# Mutations in a nanobody against a DUF2250 domain-containing protein

The target was a DUF2250 domain-containing protein.

Target sequence: MKDEEIKLLAKLLSTDPDYLKIMEHLKIANVDYIKNINKYTKIDIDKIQKIILELLDLKIVEEVHLKTVKRTTARLKKQFQVRMHHTYYRLTNLGKLVYRYLRDSK

Starting nanobody, numbered sequentially along the chain: EVQLVESGGGLVQPGGSLTLSCAASGFSIYTGVMAWYRQAPGKKRELVAYIASGGRGDYMKSVKGRFTISRDNAKNSVYLQMNSLRAEDTAVYYCAARDTEEYRRYWGQGTLVTVSS

Co-folded model of the target and the binder:
Amino acid sequence: MKDEEIKLLAKLLSTDPDYLKIMEHLKIANVDYIKNINKYTKIDIDKIQKIILELLDLKIVEEVHLKTVKRTTARLKKQFQVRMHHTYYRLTNLGKLVYRYLRDSK
Amino acid sequence: EVQLVESGGGLVQPGGSLTLSCAASGFSIYTGVMAWYRQAPGKKRELVAYIASGGRGDYMKSVKGRFTISRDNAKNSVYLQMNSLRAEDTAVYYCAARDTEEYRRYWGQGTLVTVSS
């Protein structure tokens, strides 16, 4: 994607500061799920869900399927403590570039 | 129920002009962000222009100076004036609305613009 297209997307997203807040959290956390994003950003869960859906459609964010290693024993399952009920999200490469312009245009 | 209805597409010669319209219902565009996207055959959908509350907006580089996005809050409508049209402007144009109380992006059905001799 061309640099000018990335800048235009960043300008569009800058019309609401919650996009930057969510994307910045994902940049720092590397990967996270909606309830935890709510915990750290204080943005309402319903709003985060809708922003994440838009960012997925724009290919700024992607789903990450976290795997557990413990499929064979209960002890391994406890050690990982991975929350299998949560969908995890991270910034794509495009998303990292858009985030940089969003952050820098504040 | 949110609905976006686009109109104004058609066949036009290079150098010609068209005005696209997008009428919104089920929400107020006054506080929202309205945008036009386009998708040419075999290409990814791309953001063409947006306009936010207060009238602030921007354009993709290849259309800047030729296209003008505007809105009429009283008619709850957004427009894309397209001048000096080129063959590469041929695409299905989509109106998009982002976010009022629902924080959701809505799409219109699209309107075809064909720029051809």

All structures and binding outcomes reported here were computed, not measured experimentally.

## p.Asp99Lys

Carrying p.Asp99Lys, the nanobody was predicted to bind more weakly than the starting design, the first incumbent. Its CDR3 residue Asp99 had no stable target contact, so contacts did not explain the cost of reversing the charge. The mutant could not be placed reliably on the target and was dropped.

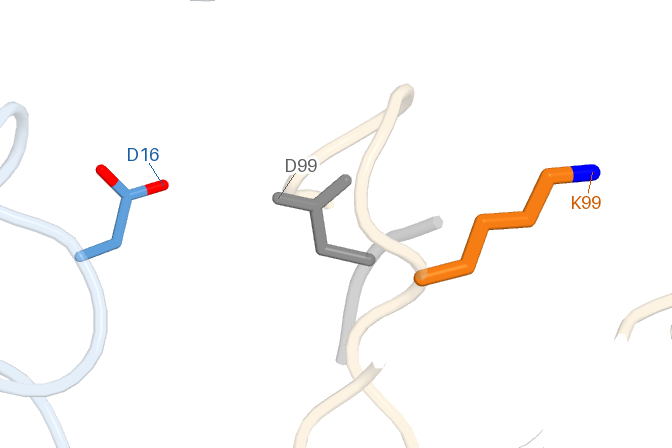
The p.Asp99Lys site, with the old side chain gray, the new one orange and target Asp16 blue. Throughout, dashed lines are the polar contacts of just the one model drawn; only those that persist from model to model count as bonds in the text.

## p.Arg98Phe and p.Tyr103Leu

For the p.Arg98Phe and p.Tyr103Leu mutant, predicted binding deteriorated. In the incumbent's CDR3, Arg98 hydrogen-bonded to target Thr15 and the Leu12 backbone and lay against Tyr19, while binder Tyr103 rested on target Lys47 and Lys50. Phenylalanine cannot supply arginine's side-chain hydrogen bonds, a possible cause, although the new contacts were unresolved.

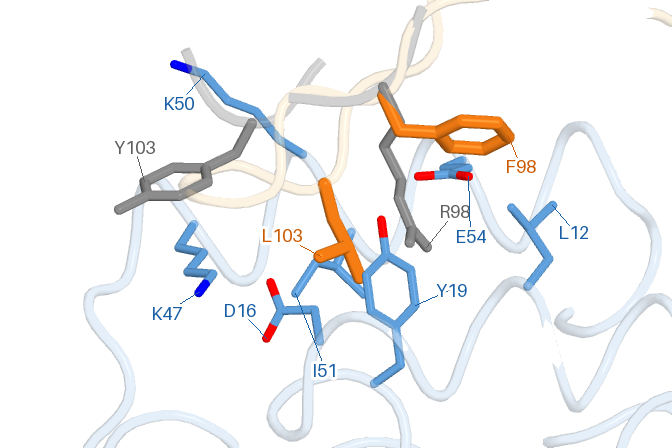
Mutations p.Arg98Phe and p.Tyr103Leu with target Leu12, Tyr19, Lys47 and Lys50.

## p.Thr31Asn, p.Val33Ile, p.Glu102Thr and p.Tyr103Leu

The sequence containing these four mutations was modelled to bind more loosely, in an uncertain orientation. In CDR1, Thr31 had made no lasting contact and Val33 had touched target Thr15. The CDR3 changes removed the Tyr103 ring and the Glu102 charge that paired with target Lys50; either loss may have mattered.

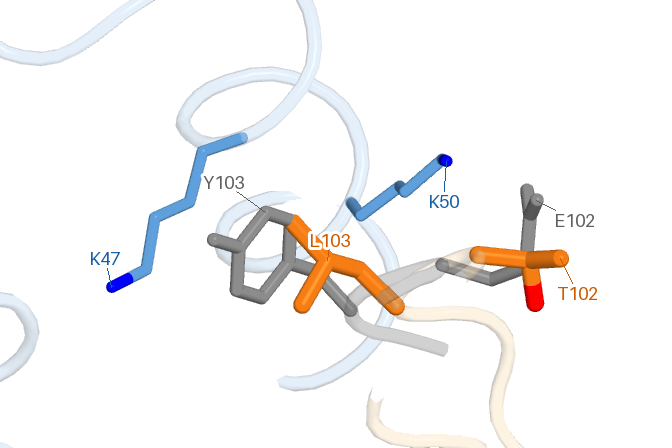
Mutations p.Glu102Thr and p.Tyr103Leu with target Lys47 and Lys50.

## p.Arg105Trp

With p.Arg105Trp introduced, predicted affinity fell. Arg105 in CDR3 had lain against target Glu54 and Leu58, forming a salt bridge with the former. No dependable complex emerged, suggesting that in this sequence context a neutral ring did not compensate for the charge pair.

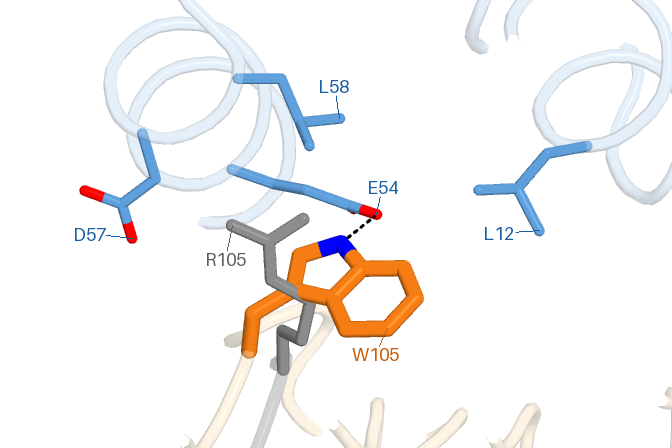
Mutation p.Arg105Trp with target Leu12, Glu54, Asp57 and Leu58.

## p.Arg98Lys and p.Tyr103Leu

Per the model, binding after p.Arg98Lys and p.Tyr103Leu moved downward. Lysine kept the charge but lacked arginine's branched hydrogen-bonding group, which may have suited target Leu12 and Thr15. With the complex unresolved and binder Tyr103 also replaced, neither mutation could be blamed alone.

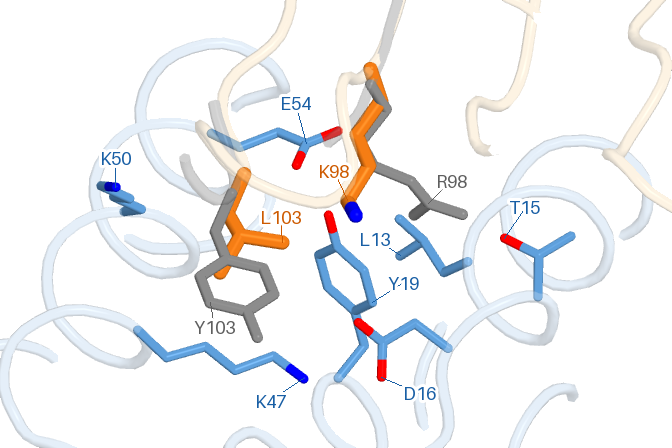
Mutations p.Arg98Lys and p.Tyr103Leu with target Thr15, Tyr19, Lys47 and Lys50.

## p.Val33Asn and p.Arg98Trp

Under p.Val33Asn and p.Arg98Trp, computed affinity declined. Both original residues had contacted target Thr15. A polar amide and a bulky indole perhaps fitted that patch poorly, but no trustworthy structure was available to confirm this.

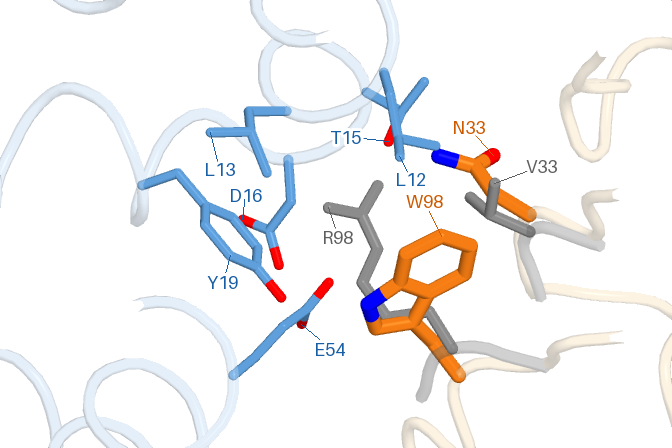
Mutations p.Val33Asn and p.Arg98Trp with target Leu12, Thr15 and Tyr19.

## p.Ala52Asp, p.Tyr59Leu, p.Arg98Thr and p.Tyr103Arg

Carrying this set, the nanobody was expected to be a weaker binder than the incumbent. Ala52 and Tyr59 in CDR2 had only grazed target Thr15 and Leu8, respectively. The mutant's placement was uncertain, but Thr98 lacked arginine's reach, and Arg103 may have been repelled by target Lys47 and Lys50.

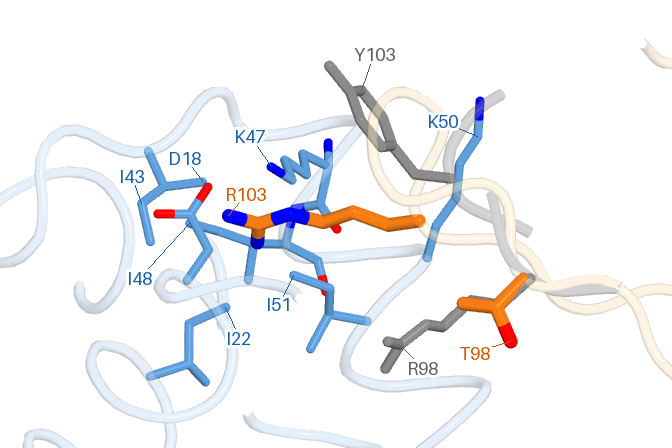
Mutations p.Arg98Thr and p.Tyr103Arg with target Asp18, Lys47, Lys50 and Ile51.

## p.Tyr59Asn and p.Arg104Ser

For the p.Tyr59Asn and p.Arg104Ser mutant, modelled binding worsened, with no clear binding mode. Binder Tyr59 had brushed target Leu8, and Arg104 in CDR3 had brushed target Lys50. Such marginal contacts did not account for the result.

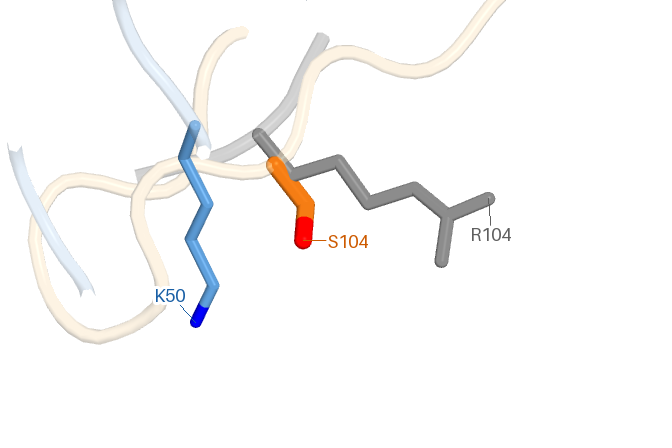
Mutation p.Arg104Ser with target Lys50.

## p.Ala52Leu, p.Arg56Asn, p.Glu102Asp and p.Tyr103Gly

The sequence containing these mutations bound less tightly in the prediction, and its interface was undefined. In CDR2, Ala52 had been peripheral and Arg56 had lacked a consistent partner. Shortening Glu102 and removing the Tyr103 side chain plausibly loosened the hold of CDR3 on target Lys47 and Lys50.

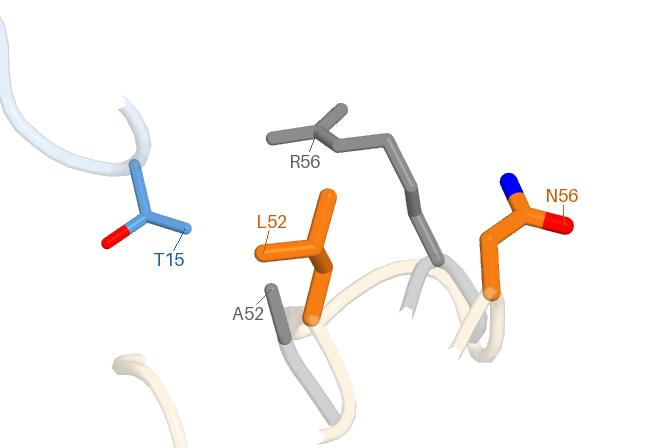
Mutations p.Ala52Leu and p.Arg56Asn with target Thr15.

## p.Tyr50Arg, p.Arg56Asn, p.Asp58Gln and p.Tyr103Pro

With these four introduced, computed affinity dropped. In CDR2, Tyr50 had covered target Leu8, Lys11 and Leu12, and binder Asp58 had formed a salt bridge with that lysine. New contacts could not be assigned, but arginine probably suited this hydrophobic, positively charged patch poorly, and proline may have distorted CDR3.

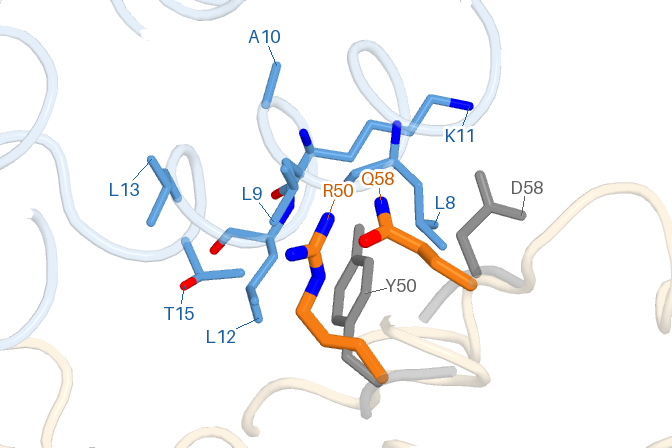
Mutations p.Tyr50Arg and p.Asp58Gln with target Leu8, Lys11 and Leu12.

## p.Arg56Ser, p.Asp58Leu, p.Arg98Ser and p.Arg105Leu

According to the model, these mutations moved binding below the incumbent's and left no settled interface. They removed the binder charges that paired with target Lys11 and Glu54, along with the long Arg98 side chain. The loss may therefore have been spread across several sites.

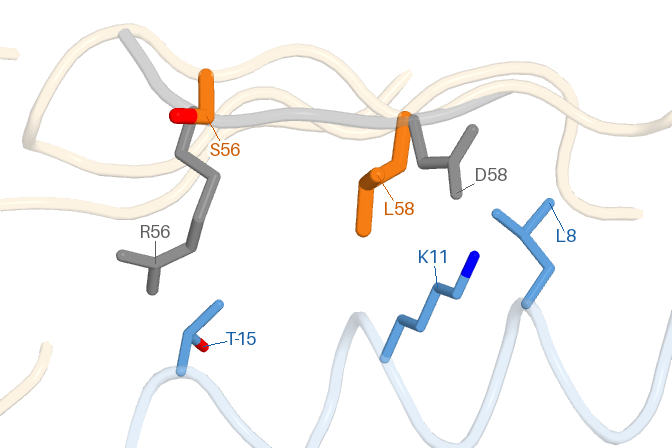
Mutations p.Arg56Ser and p.Asp58Leu with target Leu8, Lys11 and Thr15.

## p.Val33Leu, p.Arg56His, p.Tyr59Arg and p.Arg98Ser

Under this combination, predicted affinity moved downward and the complex was poorly defined. Serine was probably too short to reproduce the bonds from binder Arg98 to target Leu12 and Thr15. Every mutant lacking Arg98 had fared worse, although none changed that position alone.

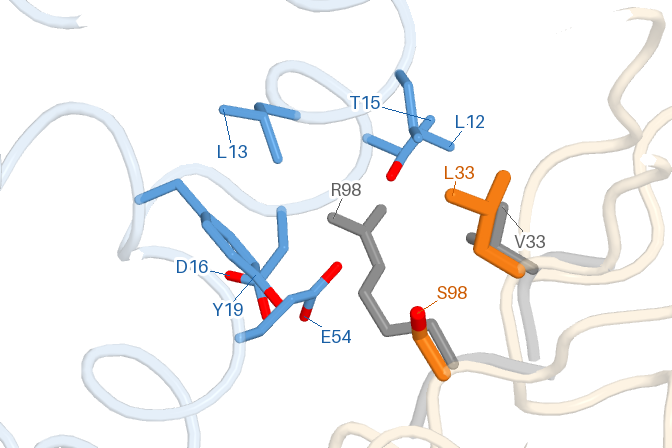
Mutations p.Val33Leu and p.Arg98Ser with target Leu12, Thr15 and Tyr19.

## p.Thr31Asn, p.Val33Ile, p.Asp58Gln and p.Tyr103Gly

Carrying these mutations, the nanobody was a weaker predicted binder and could not be positioned with confidence. Besides the CDR1 changes, it lost the charge facing target Lys11 and the ring against target Lys47 and Lys50, both plausible causes. The starting design remained the incumbent.

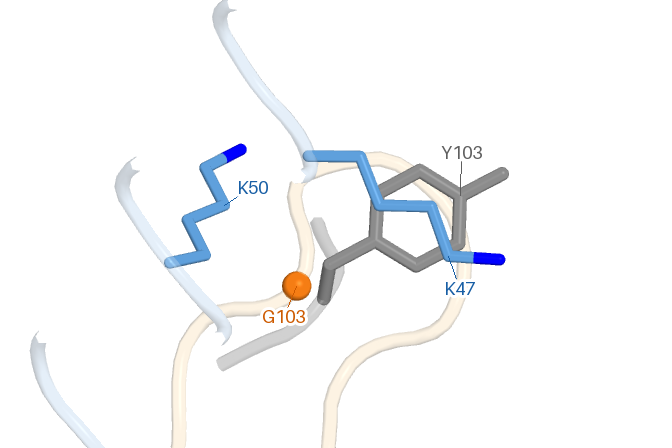
Mutation p.Tyr103Gly with target Lys47 and Lys50.

## p.Thr100Asn, p.Glu101Arg, p.Glu102Thr and p.Arg105Trp

For this fourfold CDR3 mutant, predicted binding improved greatly, and it became the incumbent. Where Arg105 had paired with target Glu54, binder Trp105 nestled among target Leu12, Glu54, Asp57 and Leu58, hydrogen-bonding to Glu54 and, through its backbone, to Asp57. Binder Arg101 took over the backbone hydrogen bond to target Lys50 from position 102, which lost its salt bridge and kept only a glancing contact. Position 100 remained unengaged.

Elsewhere, framework residues Met60, Lys61 and Ser62 gained contacts with target Glu4, while binder Leu47, Tyr50 and Arg98 lost interactions with target Leu12, Lys11 and Thr15, respectively. An indole offers both a broad surface for leucines and a donor for an acid, yet p.Arg105Trp alone had been unfavorable. The neighboring mutations perhaps let the loop accommodate it, so the credit belonged to the combination.

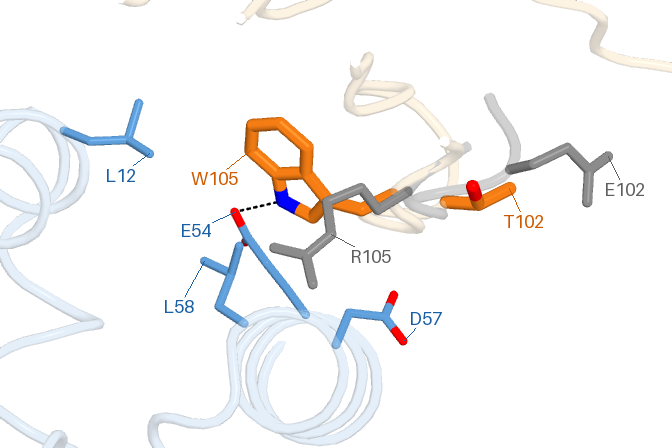
Mutations p.Glu102Thr and p.Arg105Trp with target Leu12, Glu54, Asp57 and Leu58.

## p.Ile29Phe

The sequence containing p.Ile29Phe was predicted to bind more tightly and replaced the incumbent. Neither side chain at this CDR1 position steadily touched the target, and binder Lys61 lost its packing against target Glu4. The contacts did not explain the gain; an effect on loop shape was one possibility.

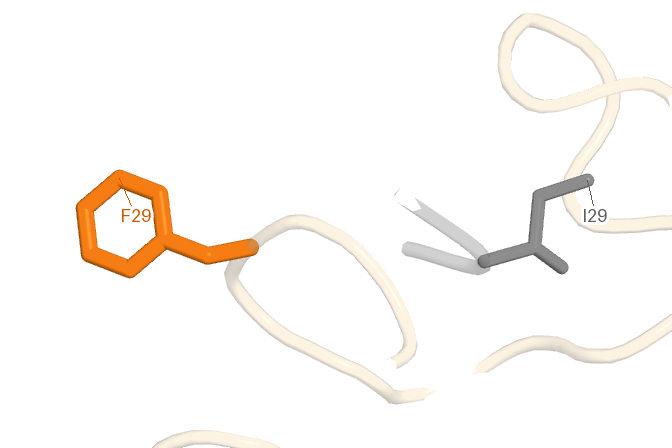
The p.Ile29Phe site, with no target residue close enough to draw.

## p.Ser53Asp and p.Arg56Asn

With p.Ser53Asp and p.Arg56Asn introduced, computed affinity rose, and both were carried forward. Neither CDR2 position held a stable target contact before or after. Nearby, binder Tyr50 gained a hydrogen bond to the target Leu12 backbone, and binder Asp58 shifted its packing from target Leu8 to Lys11. A more negative loop may have settled better beside that lysine, although the two mutations were not separated.

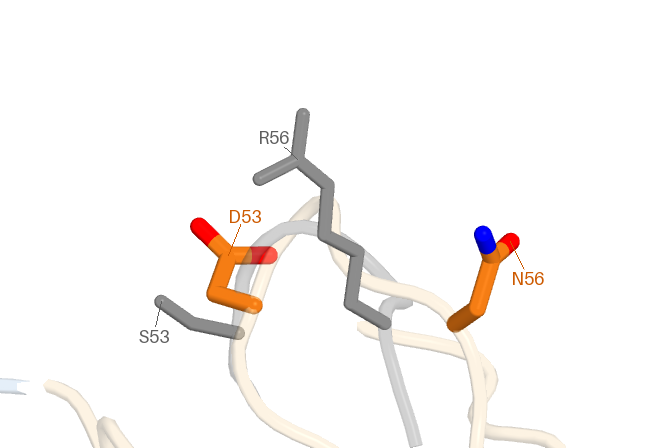
The p.Ser53Asp and p.Arg56Asn sites, with no target residue near enough to show.

## p.Tyr103Glu

Per the model, binding after p.Tyr103Glu moved sharply downward, and the incumbent was retained. Its Tyr103 ring had lain across target Lys50, Ile51 and Glu54, whereas the mutant yielded no credible complex. Glutamate probably sacrificed that packing while bringing a like charge toward target Glu54.

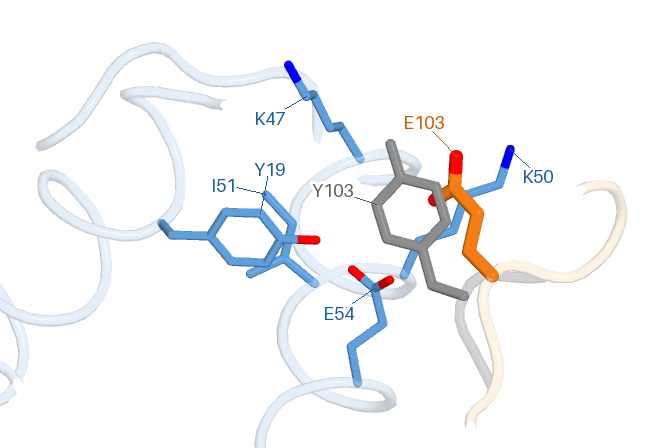
Mutation p.Tyr103Glu with target Lys50, Ile51 and Glu54.

## Final design and target preferences

The best design combined p.Ile29Phe, p.Ser53Asp, p.Arg56Asn, p.Thr100Asn, p.Glu101Arg, p.Glu102Thr and p.Arg105Trp. It was predicted to bind far better than the start, through a confidently modelled interface.

Final sequence: EVQLVESGGGLVQPGGSLTLSCAASGFSFYTGVMAWYRQAPGKKRELVAYIADGGNGDYMKSVKGRFTISRDNAKNSVYLQMNSLRAEDTAVYYCAARDNRTYRWYWGQGTLVTVSS

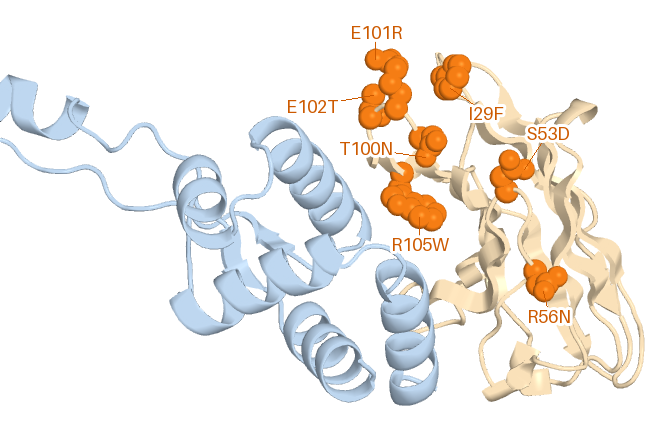
The whole final complex, with the target pale blue, the binder pale orange and the mutated side chains as orange spheres.

The predictions favored aromatic side chains against the target's helices: binder Tyr50 on target Leu8 and Leu12, Tyr103 on target Lys50, Ile51 and Glu54, and Trp105 on target Leu12 and Leu58, the last only alongside the changes at positions 100 to 102. Complementary charges accompanied them, with binder Asp58, Arg98 and Arg104 pairing with target Lys11, Glu54 and Asp57, respectively. The framework added hydrophobic contact through Leu47 and Trp107, and held target Glu4 through residues 60 to 62.

The predictions disfavored an acid at binder position 103, lysine at 99, and every combination that replaced Tyr50, Asp58, Arg98 or Tyr103. They favored keeping those rings and charges while adjusting the surrounding loops, including positions with no direct target contact.